# Mutating an antibody Fv against a Chloroflexota peptidase A2 domain-containing protein

The target was a peptidase A2 domain-containing protein from Chloroflexota: MNYAYLSDYAPPAPALQISLGYPAGVLSVGPVTAIVDTGADGTLIPRVLIEDVGAPFVDDVRIRSHWGEWRNAPVFAVDIGVGEMRLPGVEVVGDEWGQEIVLGRNVLNRLVLLLDGPHGLVRLLNSGLALPRGADSCQTDPHWF

Starting Fv, numbered sequentially along each chain: VH: QVQLQESGPGLVKPSETLSLTCTVSGFEDPDPYIHWVRQAPGKGLEWLGVISTNEYTVYNTPFTSRLTISVDTSKNQFSLKLSSVTAADTAVYYCARRGLDALDHWGQGTLVTVSS VL: EIVLTQSPDFQSVTPKEKVTITCRASQSVKPYLHWYQQKPDQSPKLLIKHASTLQSGIPSRFSGSGSGTDFTLTINSLEAEDAATYYCQQAQSRPLTFGQGTKLEIK

All structures and effects on binding described here were predicted by computer rather than measured.

## 1. Heavy Y33M

Heavy Tyr33, in CDR-H1, hydrogen-bonded to target Asp79 and the Ala24 backbone, and lay against both residues, Arg86 and Pro88. For the Y33M variant, predicted affinity declined, so the starting design remained the template. Methionine could not be placed reliably, but it lacks both the broad ring and the hydroxyl that probably suited this site.

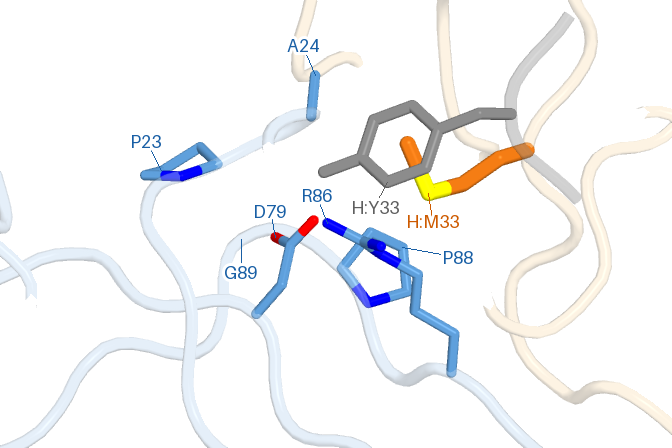
Heavy Y33M, with the old side chain gray, the new one orange and target residues, including Ala24, Asp79, Arg86 and Pro88, blue. Here and below, any dashes link polar atoms that lie close in one sampled model; the text counts only contacts that most of the models share.

## 2. Heavy Y33F

Y33F kept the ring of heavy Tyr33 and removed only the hydroxyl, its hydrogen-bonding group near target Asp79 and Ala24. The mutation was predicted to be unfavorable for binding and was dropped. The modelled pose was uncertain, but the comparison suggested that a ring alone was insufficient beside these polar groups.

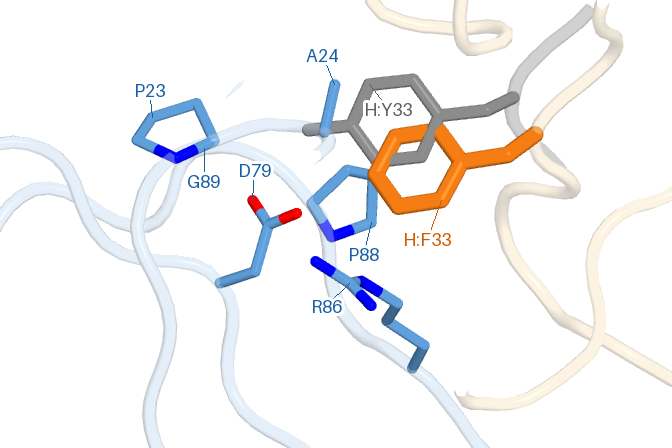
Heavy Y33F beside target Ala24, Asp79, Arg86 and Pro88.

## 3. Heavy N54L

Heavy Asn54, in CDR-H2, hydrogen-bonded to the backbone of target Pro88. With N54L introduced, computed affinity fell, and the template kept asparagine. A leucine side chain cannot make that bond, which may have mattered in this template, although there was no dependable pose to confirm it.

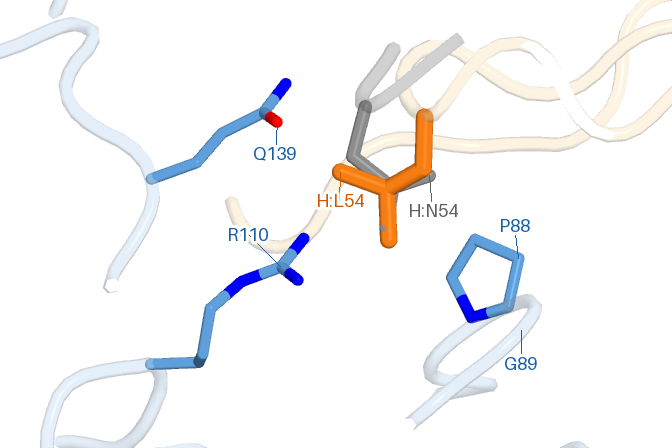
Heavy N54L near target Pro88, Gly89 and Arg110.

## 4. Heavy E28S and R98L

Heavy Glu28, in CDR-H1, grazed target Ser127, Gly128 and Leu129. Heavy Arg98, in CDR-H3, rested on target Ala24 and hydrogen-bonded to the Ala24 and Gly25 backbones, but also sat close to target Arg86. On this prediction, E28S with R98L would make binding much stronger, and both entered the template.

The pose shifted, with heavy Ser28 brushing target Asn126 and Ser127 and heavy Leu98 settling against Arg86. Replacing repulsion between two positive charges with nonpolar packing plausibly outweighed the lost hydrogen bonds, though neither mutation was tested alone.

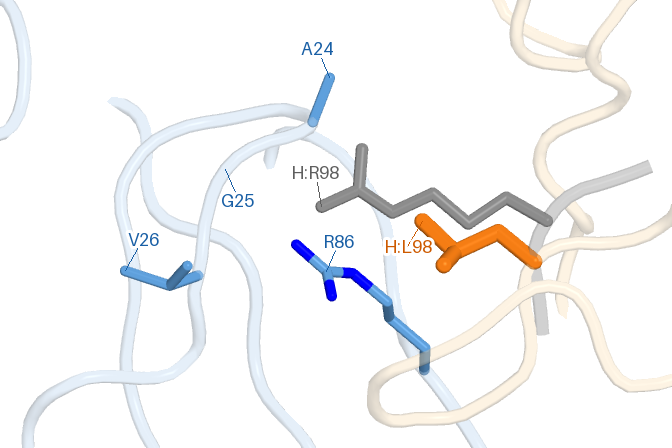
Heavy R98L with target Ala24, Gly25, Val26 and Arg86.

## 5. Heavy N54L

In the updated template, heavy Asn54 still bonded to the target Pro88 backbone. The binder was again modified through N54L, and its predicted affinity rose, so leucine was carried forward. It made only light contact with target Pro88 and Arg110, too little to explain the gain. The same mutation had now gone both ways, perhaps because the shift in pose had changed its surroundings.

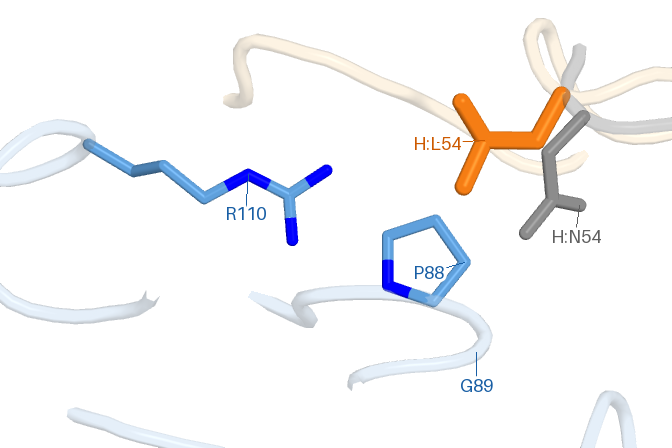
Heavy N54L alongside target Pro88, Gly89 and Arg110.

## 6. Heavy S28Q

Heavy Ser28 lay at the fringe of target Ser127, Gly128 and Leu129. The S28Q variant showed essentially unchanged binding in the prediction, and serine stayed. Glutamine leaned on Ser127 and hydrogen-bonded to it, but that bond may only have repaid the cost of ordering and desolvating a flexible side chain.

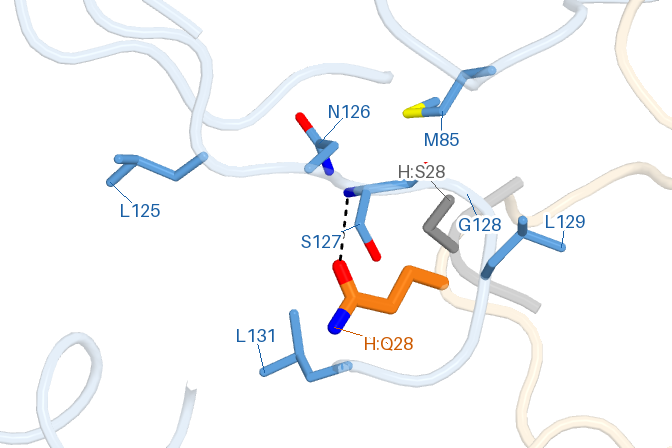
Heavy S28Q near target Asn126, Ser127, Gly128 and Leu129.

## 7. Heavy F27Q and V50A

Heavy Phe27, in CDR-H1, skimmed target Gly128 and Ala130, while heavy Val50, in CDR-H2, sat against Ala24. For the variant with F27Q and V50A, predicted affinity declined sharply, and neither was kept.

Heavy Gln27 had no consistent target contact, and heavy Ala50 scarcely reached Ala24. The pose moved, and light Arg94 lost its hydrogen bond to the target Pro23 backbone. Either thinner packing on Ala24 or the loss of a ring supporting CDR-H1 could have been responsible.

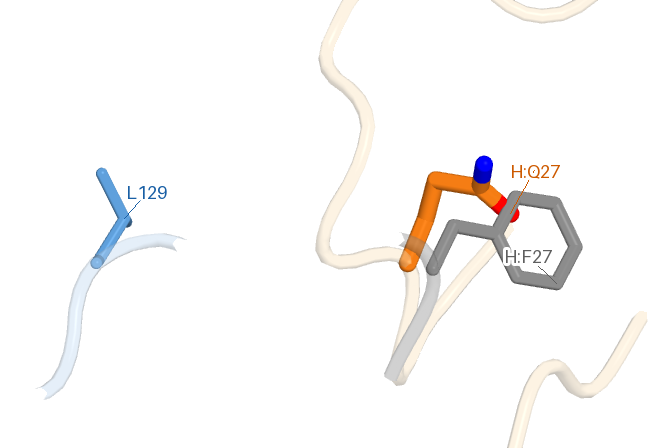
Heavy F27Q with target Leu129.

## 8. Heavy D29W

Heavy Asp29, in CDR-H1, made glancing contact with target Met85 and Arg86. D29W was predicted to be about neutral for binding and was left out. Tryptophan lay against target Met85 and Arg110, both reasonable partners for an aromatic ring, yet the added contact brought no evident benefit.

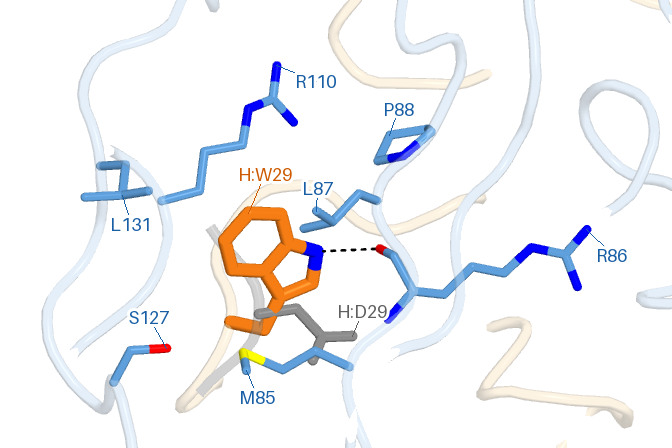
Heavy D29W among target Met85, Arg86, Pro88 and Arg110.

## 9. Heavy P32Y

Heavy Pro32, in CDR-H1, had no persistent contact with the target. With P32Y introduced, modelled affinity rose, and the mutation joined the template. Tyrosine only grazed target Pro88, so direct contact explained little. Replacing proline may have let the loop position its neighbors, heavy Asp31 and Tyr33, more comfortably.

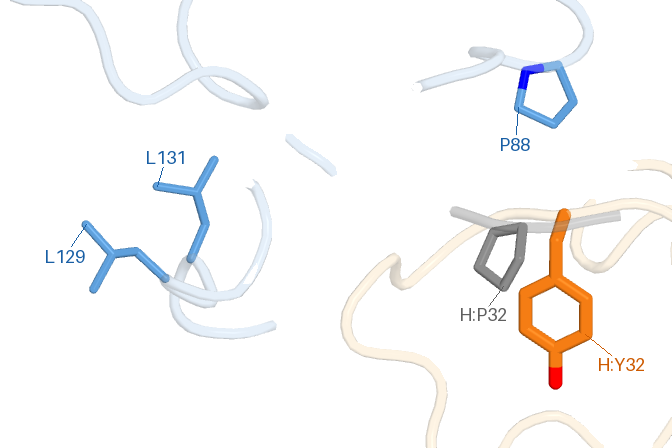
Heavy P32Y with target Pro88, Leu129 and Leu131.

## 10. Heavy D31Y and light R94T

Heavy Asp31, in CDR-H1, rested on target Pro88 and formed a salt bridge with Arg110. Light Arg94, in CDR-L3, lay against target Tyr22 and bonded to the Pro23 backbone. On this prediction, D31Y with R94T would make binding much weaker, so the template stood.

Heavy Tyr31 covered target Met85, Leu87, Pro88 and Arg110 without the salt bridge, and light Thr94 hardly reached Tyr22. In the shifted pose, heavy Tyr33 and Ser52 gained bonds to the target Gly89 and Pro88 backbones, respectively. However, heavy Leu98 lost its packing on Arg86, as did heavy Leu100 on Leu27 and Glu84. The new contacts apparently could not offset losses across several loops.

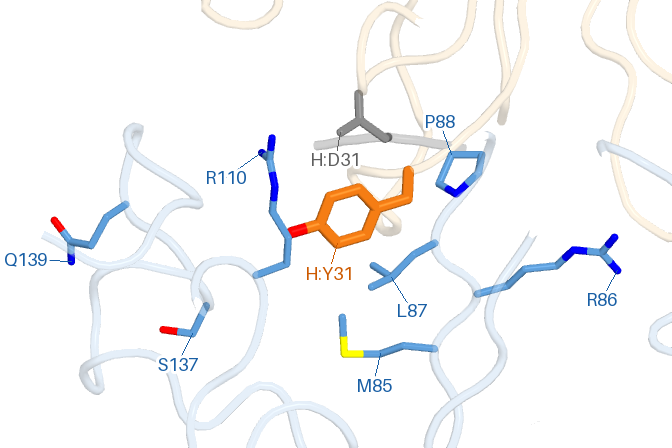
Heavy D31Y beside target Met85, Leu87, Pro88 and Arg110.

## 11. Heavy D31Y and L54D

Heavy Asp31, the partner of target Arg110, was next changed along with heavy Leu54, which brushed Pro88 and Gly89. Modified through D31Y and L54D, the binder lost predicted affinity, and both were discarded.

Heavy Tyr31 pressed against target Pro88 and Arg110, while heavy Asp54 touched them lightly and supplied no replacement salt bridge. The two D31Y variants together suggested that the charge pair mattered, although each carried a second mutation that could have contributed.

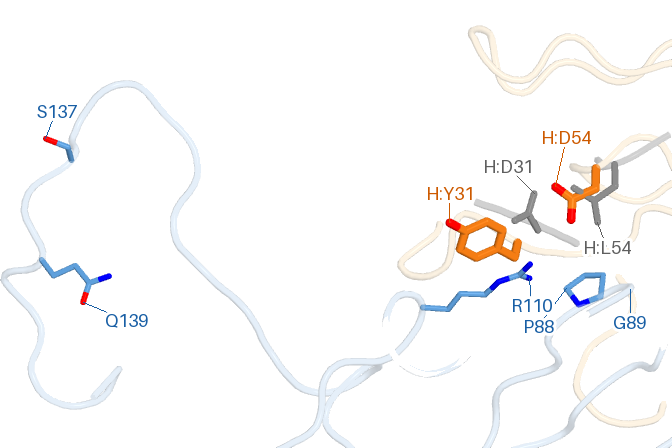
Heavy D31Y and L54D near target Pro88, Gly89 and Arg110.

## 12. Heavy G99W and L100Q

In CDR-H3, heavy Gly99 just reached target Arg86. Heavy Leu100 nestled against target Leu27 and Glu84 and bonded through its own backbone to Arg86. The variant with G99W and L100Q showed greatly reduced predicted binding and was set aside.

Heavy Trp99 met Glu84, but heavy Gln100 held no stable contact. Heavy Tyr33, Ser52 and Leu54 gained contacts around target Pro88 and Gly89. Losing the leucine's nonpolar anchor was one likely cost, and the loop may also have needed glycine's flexibility.

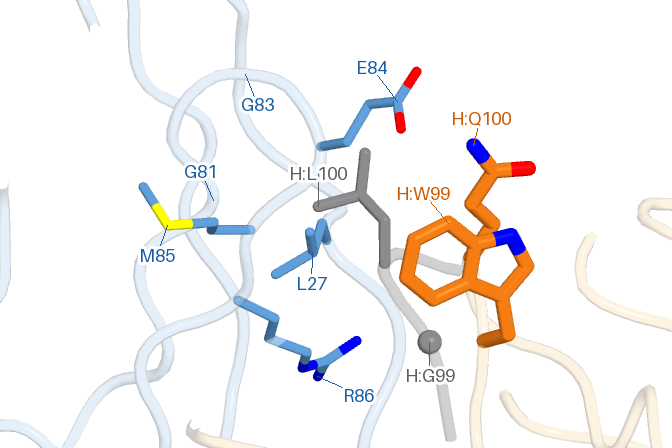
Heavy G99W and L100Q with target Leu27, Glu84 and Arg86.

## 13. Heavy S52W and D101L

Heavy Ser52, in CDR-H2, lightly touched target Pro88, as heavy Asp101, in CDR-H3, did Leu27 and Arg86. For the variant with S52W and D101L, computed affinity declined steeply, leaving the template unchanged.

Heavy Trp52 lay over target Pro88 and Gly89, heavy Leu101 grazed Leu27, and heavy Tyr56 lost its packing on Pro23. Tryptophan may have crowded CDR-H2, or removing a negative charge near Arg86 may have hurt.

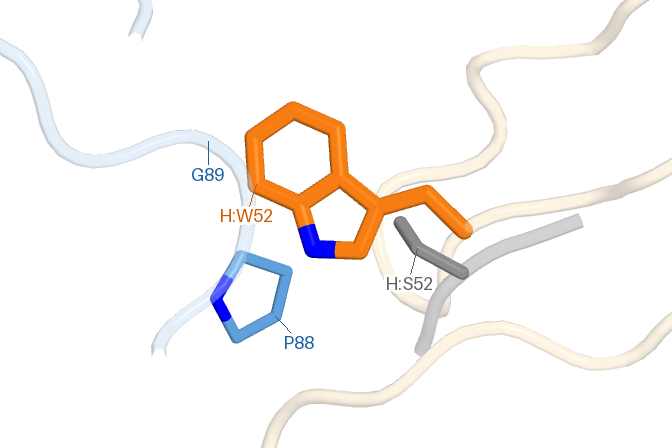
Heavy S52W beside target Pro88 and Gly89.

## 14. Heavy Y56W

Heavy Tyr56, in CDR-H2, rested on target Pro23. Y56W was roughly neutral for predicted binding and was not adopted. Tryptophan covered both Pro23 and Ala24, and the light Gln92 backbone gained a bond to target Tyr22, but heavy Leu100 lost its packing on Glu84. These changes may have cancelled out.

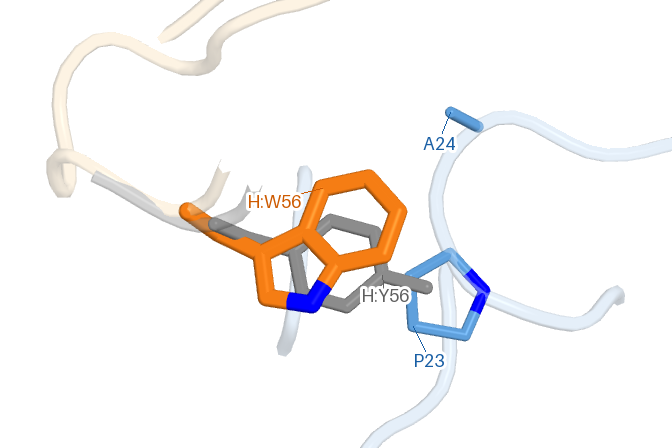
Heavy Y56W with target Pro23 and Ala24.

## 15. Heavy P30Y

In this template, heavy Pro30 of CDR-H1 made no lasting target contact. With P30Y introduced, expected affinity held about steady, and proline stayed. Tyrosine only skimmed target Arg110, consistent with a peripheral position.

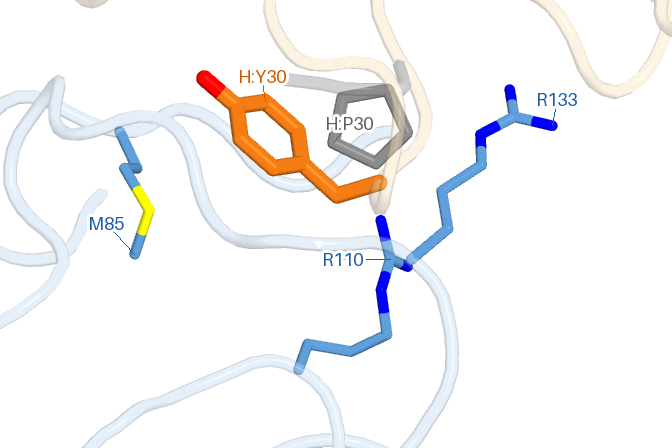
Heavy P30Y near target Met85, Arg110 and Arg133.

## 16. Heavy Y32F

Heavy Tyr32 made slight contact with target Pro88. On this prediction, Y32F would make binding little different, so tyrosine was retained. Phenylalanine touched Pro88 just as lightly. The hydroxyl therefore seemed dispensable, and the gain from P32Y probably came from adding a ring or removing proline.

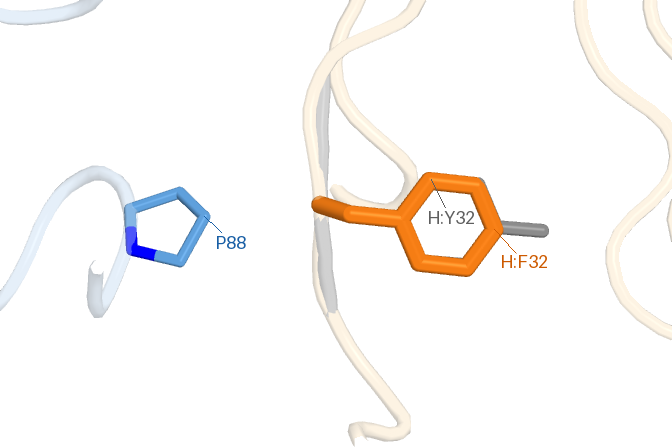
Heavy Y32F beside target Pro88.

## What the predictions favor

The best design was variant 9, carrying heavy E28S, P32Y, N54L and R98L. Its interface was confidently modelled, and its predicted binding was far better than that of the starting design.

Its sequence: VH: QVQLQESGPGLVKPSETLSLTCTVSGFSDPDYYIHWVRQAPGKGLEWLGVISTLEYTVYNTPFTSRLTISVDTSKNQFSLKLSSVTAADTAVYYCARLGLDALDHWGQGTLVTVSS VL: EIVLTQSPDFQSVTPKEKVTITCRASQSVKPYLHWYQQKPDQSPKLLIKHASTLQSGIPSRFSGSGSGTDFTLTINSLEAEDAATYYCQQAQSRPLTFGQGTKLEIK

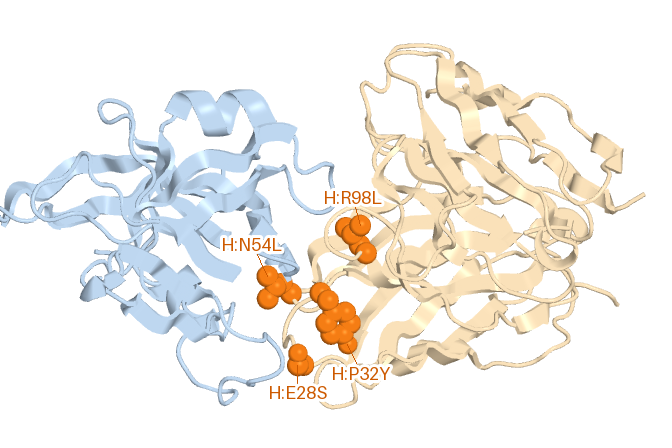
The final complex, with the target pale blue, the binder pale orange and side chains that differ from the start as orange spheres.

The predictions favor tyrosine at heavy 33, with its ring against target Arg86 and Pro88 and its hydroxyl available to Asp79 and the Ala24 backbone. Less certainly, because the evidence came from paired mutations, they favor leucines at heavy 98 and 100 against target Arg86, Leu27 and Glu84, and an acid at heavy 31 facing Arg110. The same caution applies to heavy Val50 on target Ala24 and light Arg94 at Tyr22 and Pro23.

Heavy 56 accepted tyrosine or tryptophan over target Pro23, and heavy 32 accepted tyrosine or phenylalanine. Leucine at heavy 54 was favored only once E28S and R98L were present.

The predictions argue against a positive charge beside target Arg86, and against the paired mutations that put tryptophan at heavy 52 or 99 or glutamine at heavy 27 or 100. Larger side chains at heavy 28, 29 and 30 added contact without improving predicted binding.